Client: A tryptophan stands out in a loop at this site on the target, a DUF6573 family protein from Desulfovibrio. How does my nanobody meet it?

The target: MKDEQFEYIHVYSRRKALEDGVLVDVSEQARQTGFKVPVAVSQALYAGYIAPDEELLKDGQSVEGRLHDLLTMVQAAAVKRWDGSRVEFDCIFLMRPRIIEKVRCVATIGPGDNGEAVLTVFMPLDE

The starting nanobody: QVQLVESGGGLVQAGGSLRLSCAASERNFRTYNYGWFRQAPGKEREFVAAIDAIGGSTDYADSVKGRFTISRDNNKNTISLQMNSLKPEDTAVYYCAAALFVLDIRNERNVKHWGQGTQVTVSS

The predicted pose of the binder on its target:
């Protein structure tokens, strides 16, 4: 009956995660910010804090601005505290109405699908 | 703890050559991108050259391309800058710099560690 089970069910690549939207590729803006490796953000962090809703858009919030804030915090954390493959930091986002949320974020370096170094930014619950 | 110590600076006539060296006292030498910056009196510090940890890729400021060569020796934990065809405008204090390999060292904000600097003076 289960002959249709794919023998690769335990292989979940970074490429597949990006296709499924589990990770959101932000490498282009990361390069402009000063990163030299591919960077992705977890779907939960992106949808919850990077992509503004309609009211936040009316208040002048943007994906580009929020992503810049996140990437700048990763950069600062990497300069100040990074001594391994992982760093935790807080990022602050304006939410509605006039609520500022402090979000605990994690940045990790790991191997991509071809063994290259890649950076992933997420929240502790995304692990 | 990373410490960077430059050497090899000095006085040289225009058209001459110097080789700067930077000794890194760091057990994680291979995890850093290294570079050289310079600062002339009254000017802002500027990027000169970089060499990446991964792949050894190099980059140079336009003003020094073809004249300067950066290299690294992972066995001796040293970074070198060979400076040929020197000009009076190359006169500056030269600083060795290190940034974590995921960060672009050309962006000075990414520099985690700086050397003390070594003076290079090129007389006309």
């Amino acid at each position: 009956m289960k002959d249709e089970q794919f023998e690769y069910i335990h292989v979940y690549s970074r490429r597949k995660a990006l296709e499924d939207g589990v990770l959101v590729d932000v490498s282009e803006q990361a390069r402009q910010t000063g990163f030299k490796v591919p960077v992705a953000v977890s779907q939960a962090l992106y949808a919850g804090y990077i992509a503004p809703d309609e009211e936040l858009l009316k208040d002048g919030q943007s994906v580009e601005g929020r992503l810049h804030d996140l990437l700048t915090m990763v950069q600062a954390a990497a300069v100040k505290r990074w001594d391994g493959s992982r760093v935790e930091f807080d990022c602050i986002f304006l939410m509605r109405p006039r609520i500022i949320e402090k979000v605990r974020c994690v940045a990790t370096i790991g191997p991509g699908d071809n063994g290259e170094a890649v950076l992933t930014v997420f929240m502790p619950l995304d692990e | 703890q990373v410490q960077l110590v430059e050497s090899g600076g000095g006085l040289v006539q225009a058209g001459g050559s110097l080789r700067l060296s930077c000794a890194a006292s760091e057990r994680n030498f291979r995890t850093y991108n290294y570079g050289w910056f310079r600062q002339a009196p009254g000017k802002e510090r500027e990027f000169v050259a970089a060499i990446d940890a991964i792949g050894g890729s190099t980059d140079y400021a336009d003003s020094v391309k073809g004249r300067f060569t950066i290299s690294r020796d992972n066995n001796k934990n040293t970074i070198s800058l060979q400076m040929n065809s020197l000009k009076p405008e190359d006169t500056a204090v030269y600083y060795c710099a290190a940034a974590l390999f995921v960060l672009d060292i050309r962006n000075e904000r990414n520099v985690k560690h700086w050397g003390q600097g070594t003076q290079v003076t090129v007389s006309s």

Consultant: Through CDR3, whose Leu100 rests against that tryptophan, the target's Trp82. CDR3 also makes backbone hydrogen bonds to the target's Gly34 and Lys36, while Asp52 in CDR2 forms a salt bridge with Lys36. Numbering is sequential along each chain. All structures and binding effects here are computed, and none has been tested experimentally.

Client: Each step mutates the nanobody template, the best design so far. What about leucine 100 to arginine with phenylalanine 101 to lysine?

Consultant: Leu100 touches the target's Ala78 and Trp82, and Phe101 its Ile109 and Ala117. The pair is predicted to destabilize the complex. No reliable pose emerges, perhaps because charges suit this nonpolar surface poorly.

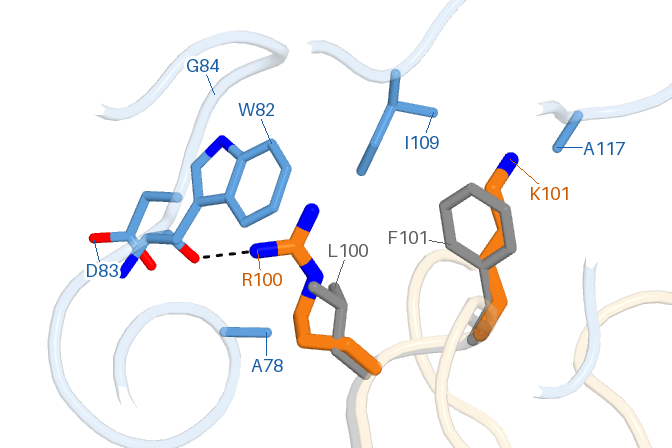
Leucine 100 to arginine and phenylalanine 101 to lysine near target Trp82 and Ile109, with old side chains gray, new ones orange and target residues blue. In every panel, a dashed line is a polar contact in that particular model; the text follows the consensus of the predictions, so the two can differ.

Client: And leucine 100 to valine, leucine 103 to glycine, arginine 109 to leucine and lysine 112 to aspartate?

Consultant: Besides Leu100's contacts, Leu103 lies against the target's Phe35, Arg109 grazes its Val79, and Lys112 hydrogen-bonds to the Val79 and Trp82 backbone. This is a far poorer predicted binder. Its placement is uncertain; lost packing may contribute, but no single mutation can be blamed.

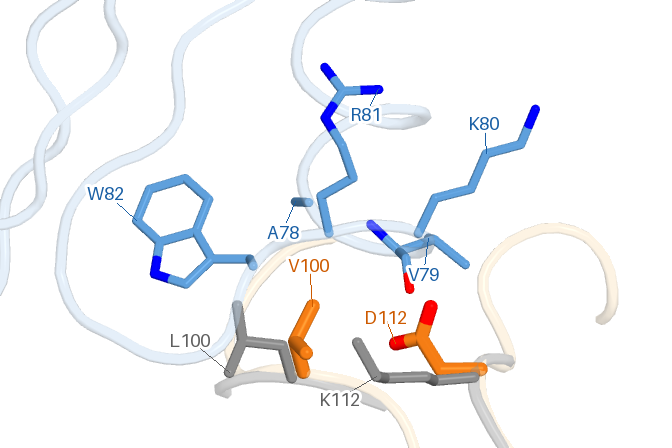
Lysine 112 to aspartate and leucine 100 to valine, overlaid on the earlier pose near target Val79 and Trp82.

Client: Aspartate 104 to arginine?

Consultant: Asp104 touches the target's Gly34 and Lys36, bonding backbone to backbone with Gly34. The predicted effect is negative. Arginine keeps those contacts and bonds to the backbone of the target's Arg31, but the nanobody's Asn110 loses its bond to Gly34. A positive charge beside Lys36 may also be unfavorable.

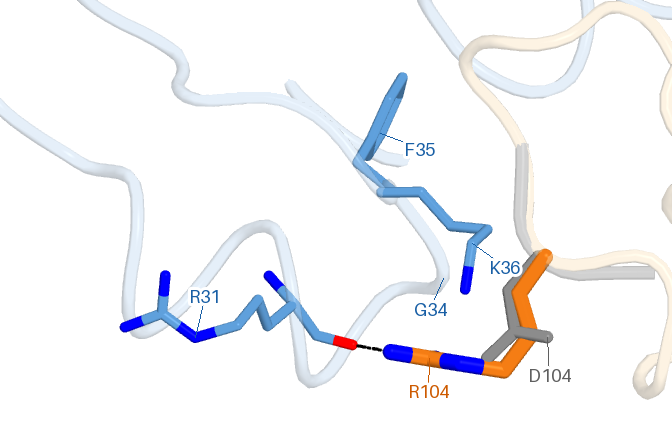
Aspartate 104 to arginine beside target Arg31, Gly34 and Lys36.

Client: What does leucine 100 to histidine do?

Consultant: It replaces the leucine against the target's Ala78 and Trp82, and is predicted to stabilize the complex. Histidine keeps both contacts, and the nanobody's Leu103 gains the target's Gln75 and Ala78, though Asn110 and Lys112 each lose a contact. A flat ring may suit the tryptophan. His100 joins the template.

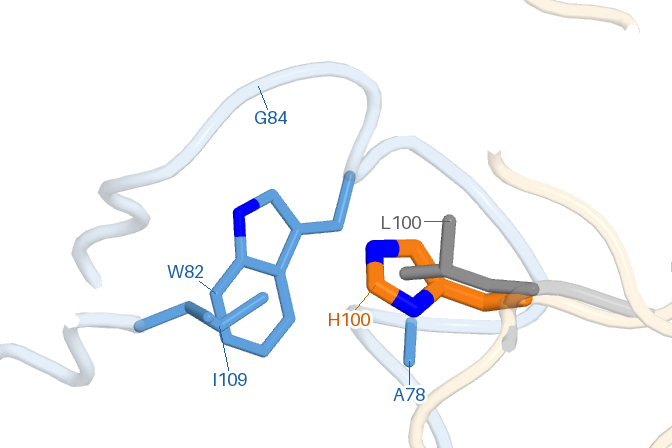
Leucine 100 to histidine beside target Ala78 and Trp82.

Client: In CDR1, asparagine 28 to lysine?

Consultant: Asn28 only brushes the target's Asp83. Predicted binding is essentially unchanged, so asparagine stays. Lysine adds a salt bridge and a hydrogen bond to Asp83's backbone, but water may compete for both.

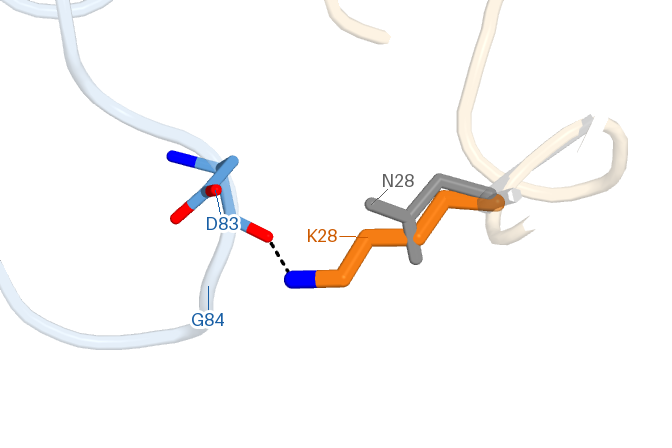
Asparagine 28 to lysine near target Asp83 and Gly84.

Client: Valine 111 to isoleucine?

Consultant: Val111 hardly reaches the target's Val79. The predicted effect is neutral, and valine remains. Isoleucine is just as peripheral, so its extra carbon probably has little to press against.

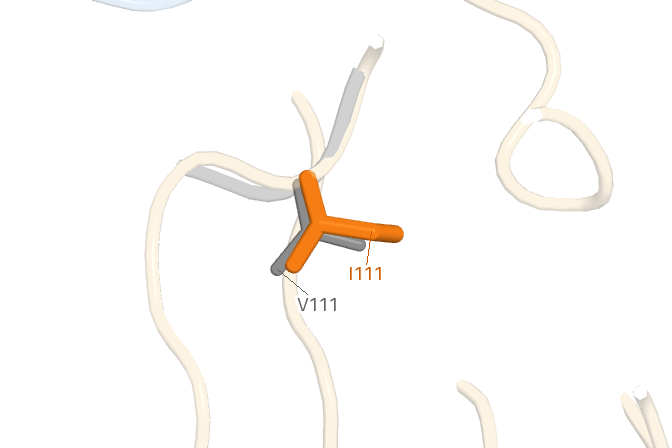
Valine 111 to isoleucine, with no target residue close enough to draw.

Client: How about asparagine 28 to aspartate with leucine 103 to serine?

Consultant: Asn28 skims the target's Asp83, while Leu103 now sits against its Phe35, Gln75 and Ala78. This is expected to be a much weaker binder. It has no dependable pose. Serine may leave a gap and aspartate may repel Asp83, but their effects cannot be separated.

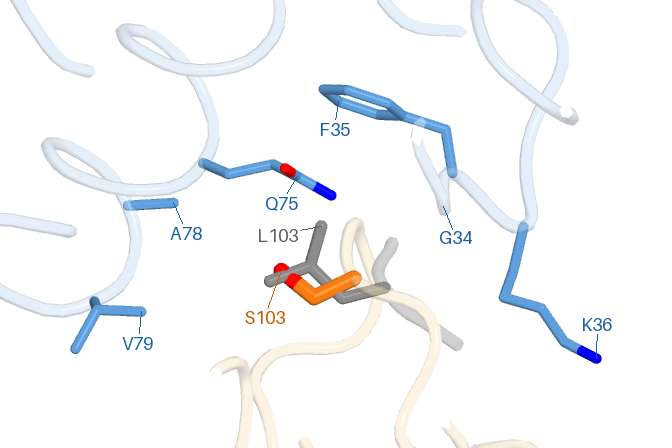
Leucine 103 to serine near target Phe35, Gln75 and Ala78.

Client: Asparagine 107 to leucine?

Consultant: In the template, Asn107 only grazes the target's Thr33 and Gln75. The predicted effect is positive, and Leu107 is carried forward. Leucine itself just brushes Thr33 and Gly34, but the nanobody's Arg109 gains a backbone hydrogen bond to Gln75. The benefit may therefore be indirect, through how CDR3 settles.

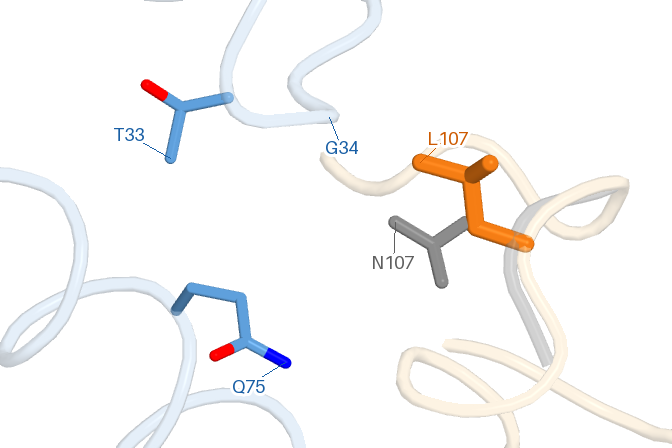
Asparagine 107 to leucine near target Thr33, Gly34 and Gln75.

Client: Isoleucine 54 to phenylalanine, together with leucine 103 to lysine?

Consultant: Ile54, in CDR2, lightly touches the target's Ala117, and Leu103 rests on its Phe35, Gln75 and Ala78. The pair is predicted to destabilize the complex severely. The pose becomes uncertain. Burying a charge beside Phe35 could be costly, though the phenylalanine may contribute too.

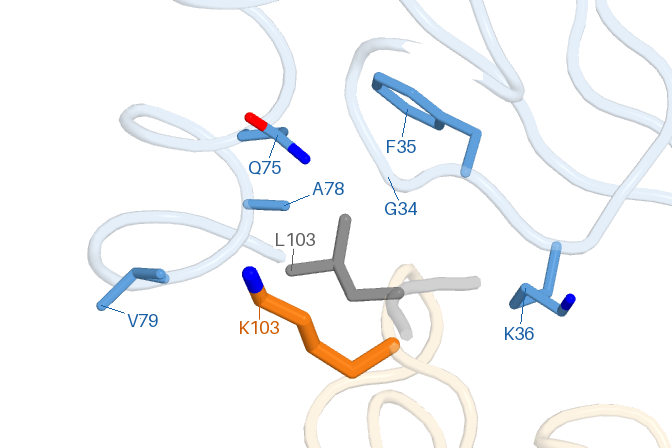
Leucine 103 to lysine near target Phe35, Gln75 and Ala78.

Client: What happens with valine 102 to histidine?

Consultant: Val102 nestles against the target's Phe35, Val37 and Ile109, with a backbone bond to Lys36. The variant is a poorer predicted binder. Histidine keeps all that and reaches Trp82 and Leu119, but the nanobody's His100 and Leu103 lose Ala78, and Lys112 loses its bond to Trp82. The larger, more polar ring may displace its neighbors.

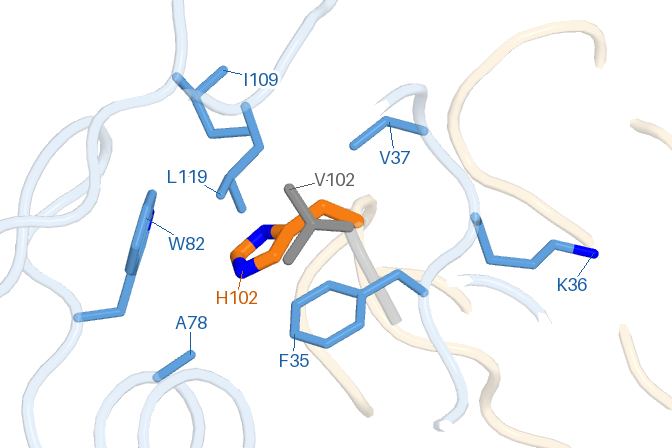
Valine 102 to histidine among target Phe35, Val37, Trp82 and Ile109.

Client: Leucine 103 to tyrosine with arginine 109 to leucine?

Consultant: Leu103 contacts the target's Phe35, Gln75 and Ala78, and Arg109 hydrogen-bonds with its Thr33 and Gln75. The predicted effect is strongly negative. Tyrosine trades Ala78 for Val79, the nanobody's His100 also loses Ala78, and the new leucine makes neither of arginine's bonds. The tyrosine may be too bulky, but it is not tested alone.

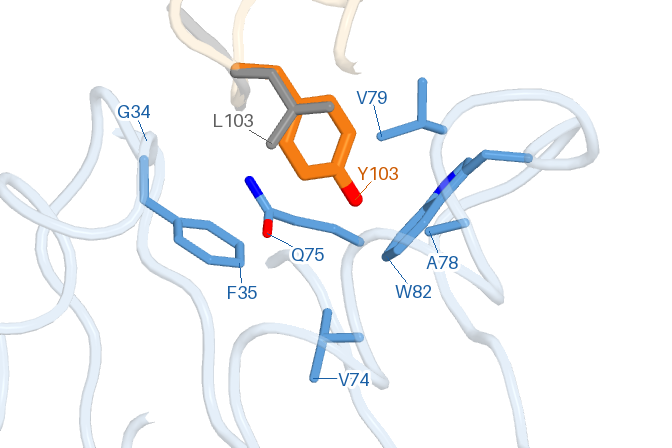
Leucine 103 to tyrosine near target Phe35, Gln75, Ala78 and Val79.

Client: And leucine 103 to histidine, alone?

Consultant: That replaces the same contacts with the target's Phe35, Gln75 and Ala78. The result is expected to be a far weaker binder, with no trustworthy pose. Here one mutation suffices, suggesting that this spot needs leucine's shape and nonpolar character.

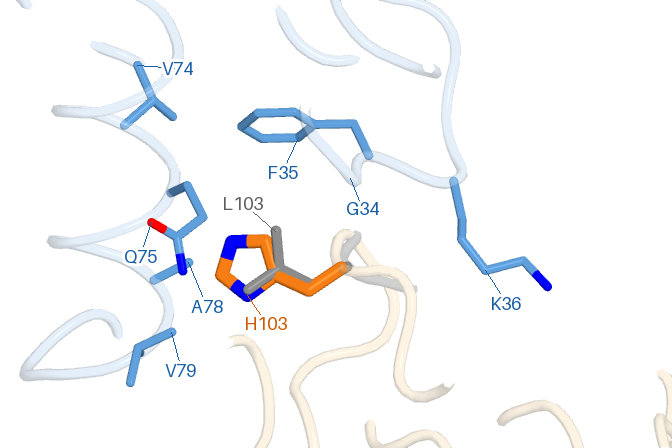
Leucine 103 to histidine, overlaid on the earlier pose near target Phe35, Gln75 and Ala78.

Client: Threonine 31 to arginine with lysine 112 to alanine?

Consultant: Thr31, in CDR1, has no consistent target contact. Lys112 leans on the target's Val79 and bonds to Trp82's backbone. Together the mutations are predicted to stabilize the complex, and both enter the template. Arginine bonds to the backbone of the target's Gly84, while alanine keeps Val79 but gives up the Trp82 bond. Either the added reach or the trimmed lysine could help.

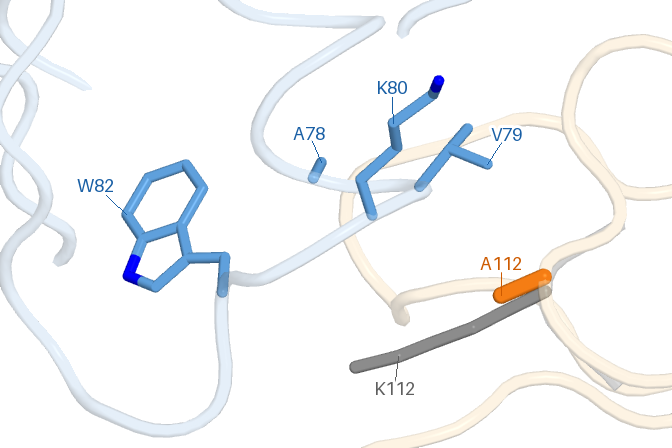
Lysine 112 to alanine beside target Val79 and Trp82.

Client: Valine 102 to isoleucine with leucine 103 to proline?

Consultant: Val102 now touches the target's Phe35, Val37, Ile109 and Leu119 and bonds to Lys36, while Leu103 holds its usual patch by Phe35. This is a much poorer predicted binder. No convincing pose is found. Proline may distort the backbone between the bonds to Lys36 and Gly34, though isoleucine's part is unknown.

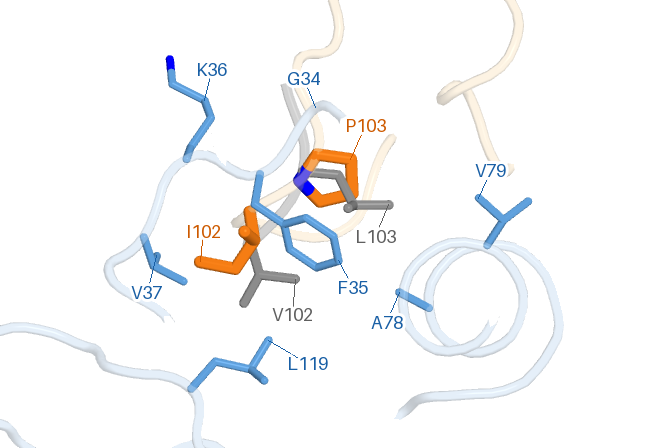
Valine 102 to isoleucine and leucine 103 to proline, overlaid on the earlier pose near target Phe35, Lys36 and Val37.

Client: What about isoleucine 54 to asparagine, glycine 55 to aspartate, phenylalanine 101 to leucine and arginine 109 to glycine?

Consultant: Ile54 brushes the target's Ala117, Gly55 makes no lasting contact, Phe101 lies on the target's Ile109, and Arg109 bonds with Thr33 and Gln75. The variant is expected to be a stronger binder and becomes the template. Leu101 keeps the target's Ile109, which His100 now reaches too. Asn54 and Gly109 only graze the target, Asp55 has no steady contact, and Asp104 stops packing against Lys36. These contacts do not clearly explain the gain or single out a mutation.

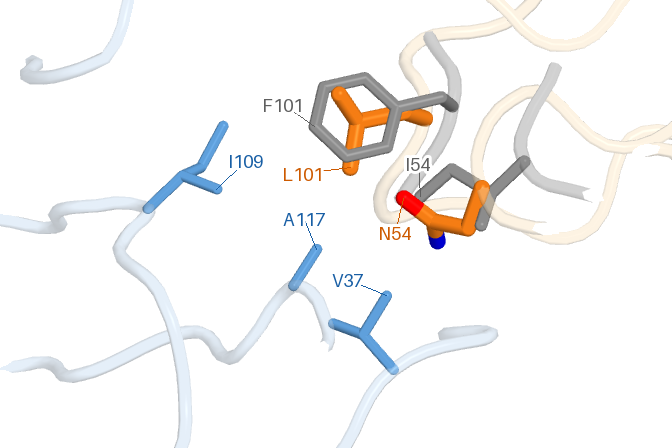
Phenylalanine 101 to leucine and isoleucine 54 to asparagine near target Val37, Ile109 and Ala117.

Client: And asparagine 28 to lysine, asparagine 54 to isoleucine, valine 102 to glutamate and alanine 112 to valine?

Consultant: Asn28 now bonds to the backbone of the target's Asp83, and Asn54 skims Val37 and Ala117. Val102 sits against Phe35, Val37 and Ile109, and Ala112 against Val79. The predicted effect is sharply negative. Glutamate keeps the backbone bond to Lys36 and forms a salt bridge with the target's Arg81, but loses Phe35. The nanobody's His100 loses Ala78 and Ile109, and Lys28 only grazes Asp83. A charge in the nonpolar pocket is a plausible cause, though not an isolated one.

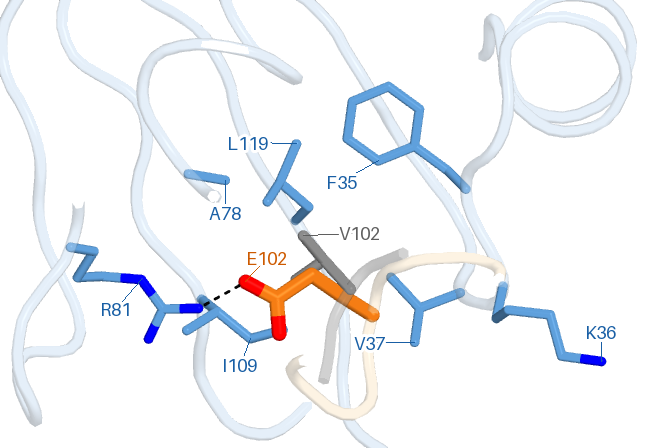
Valine 102 to glutamate near target Phe35, Val37, Arg81 and Ile109.

Client: Which design comes out best?

Consultant: The template carrying Arg31, Asn54, Asp55, His100, Leu101, Leu107, Gly109 and Ala112. It is a far better predicted binder than the start, with a confidently modeled interface.

Its sequence: QVQLVESGGGLVQAGGSLRLSCAASERNFRRYNYGWFRQAPGKEREFVAAIDANDGSTDYADSVKGRFTISRDNNKNTISLQMNSLKPEDTAVYYCAAAHLVLDIRLEGNVAHWGQGTQVTVSS

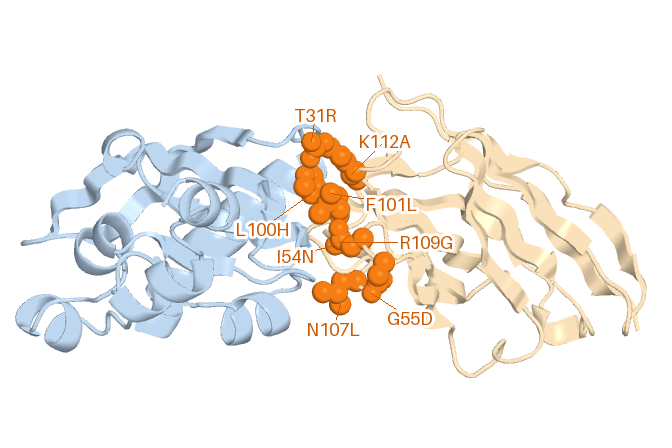
The final complex, with the target pale blue, the nanobody pale orange and side chains that differ from the start as orange spheres.

Client: So what does this target want from a binder?

Consultant: The predictions favor a snug, mostly nonpolar CDR3 core: histidine at 100 against the target's Ala78 and Trp82, a hydrophobic residue at 101 on its Ile109, compact valine at 102 by Phe35 and Val37, and leucine at 103 among Phe35, Gln75 and Ala78.

Polar contacts frame that core. The nanobody's Val102 and Asp104 pair with the target's backbone at Lys36 and Gly34, Asn110 bonds to Gly34 and Gln75, and Asp52 bridges to Lys36. At the edges, the favored design has leucine at 107, arginine at 31 by the target's Gly84, and alanine at 112 on its Val79.

The predictions argue against replacing Leu103, enlarging Val102, putting arginine at 104 or introducing charges at 100 to 103, though that last caution rests on combined mutations. An added salt bridge alone does not guarantee better predicted binding.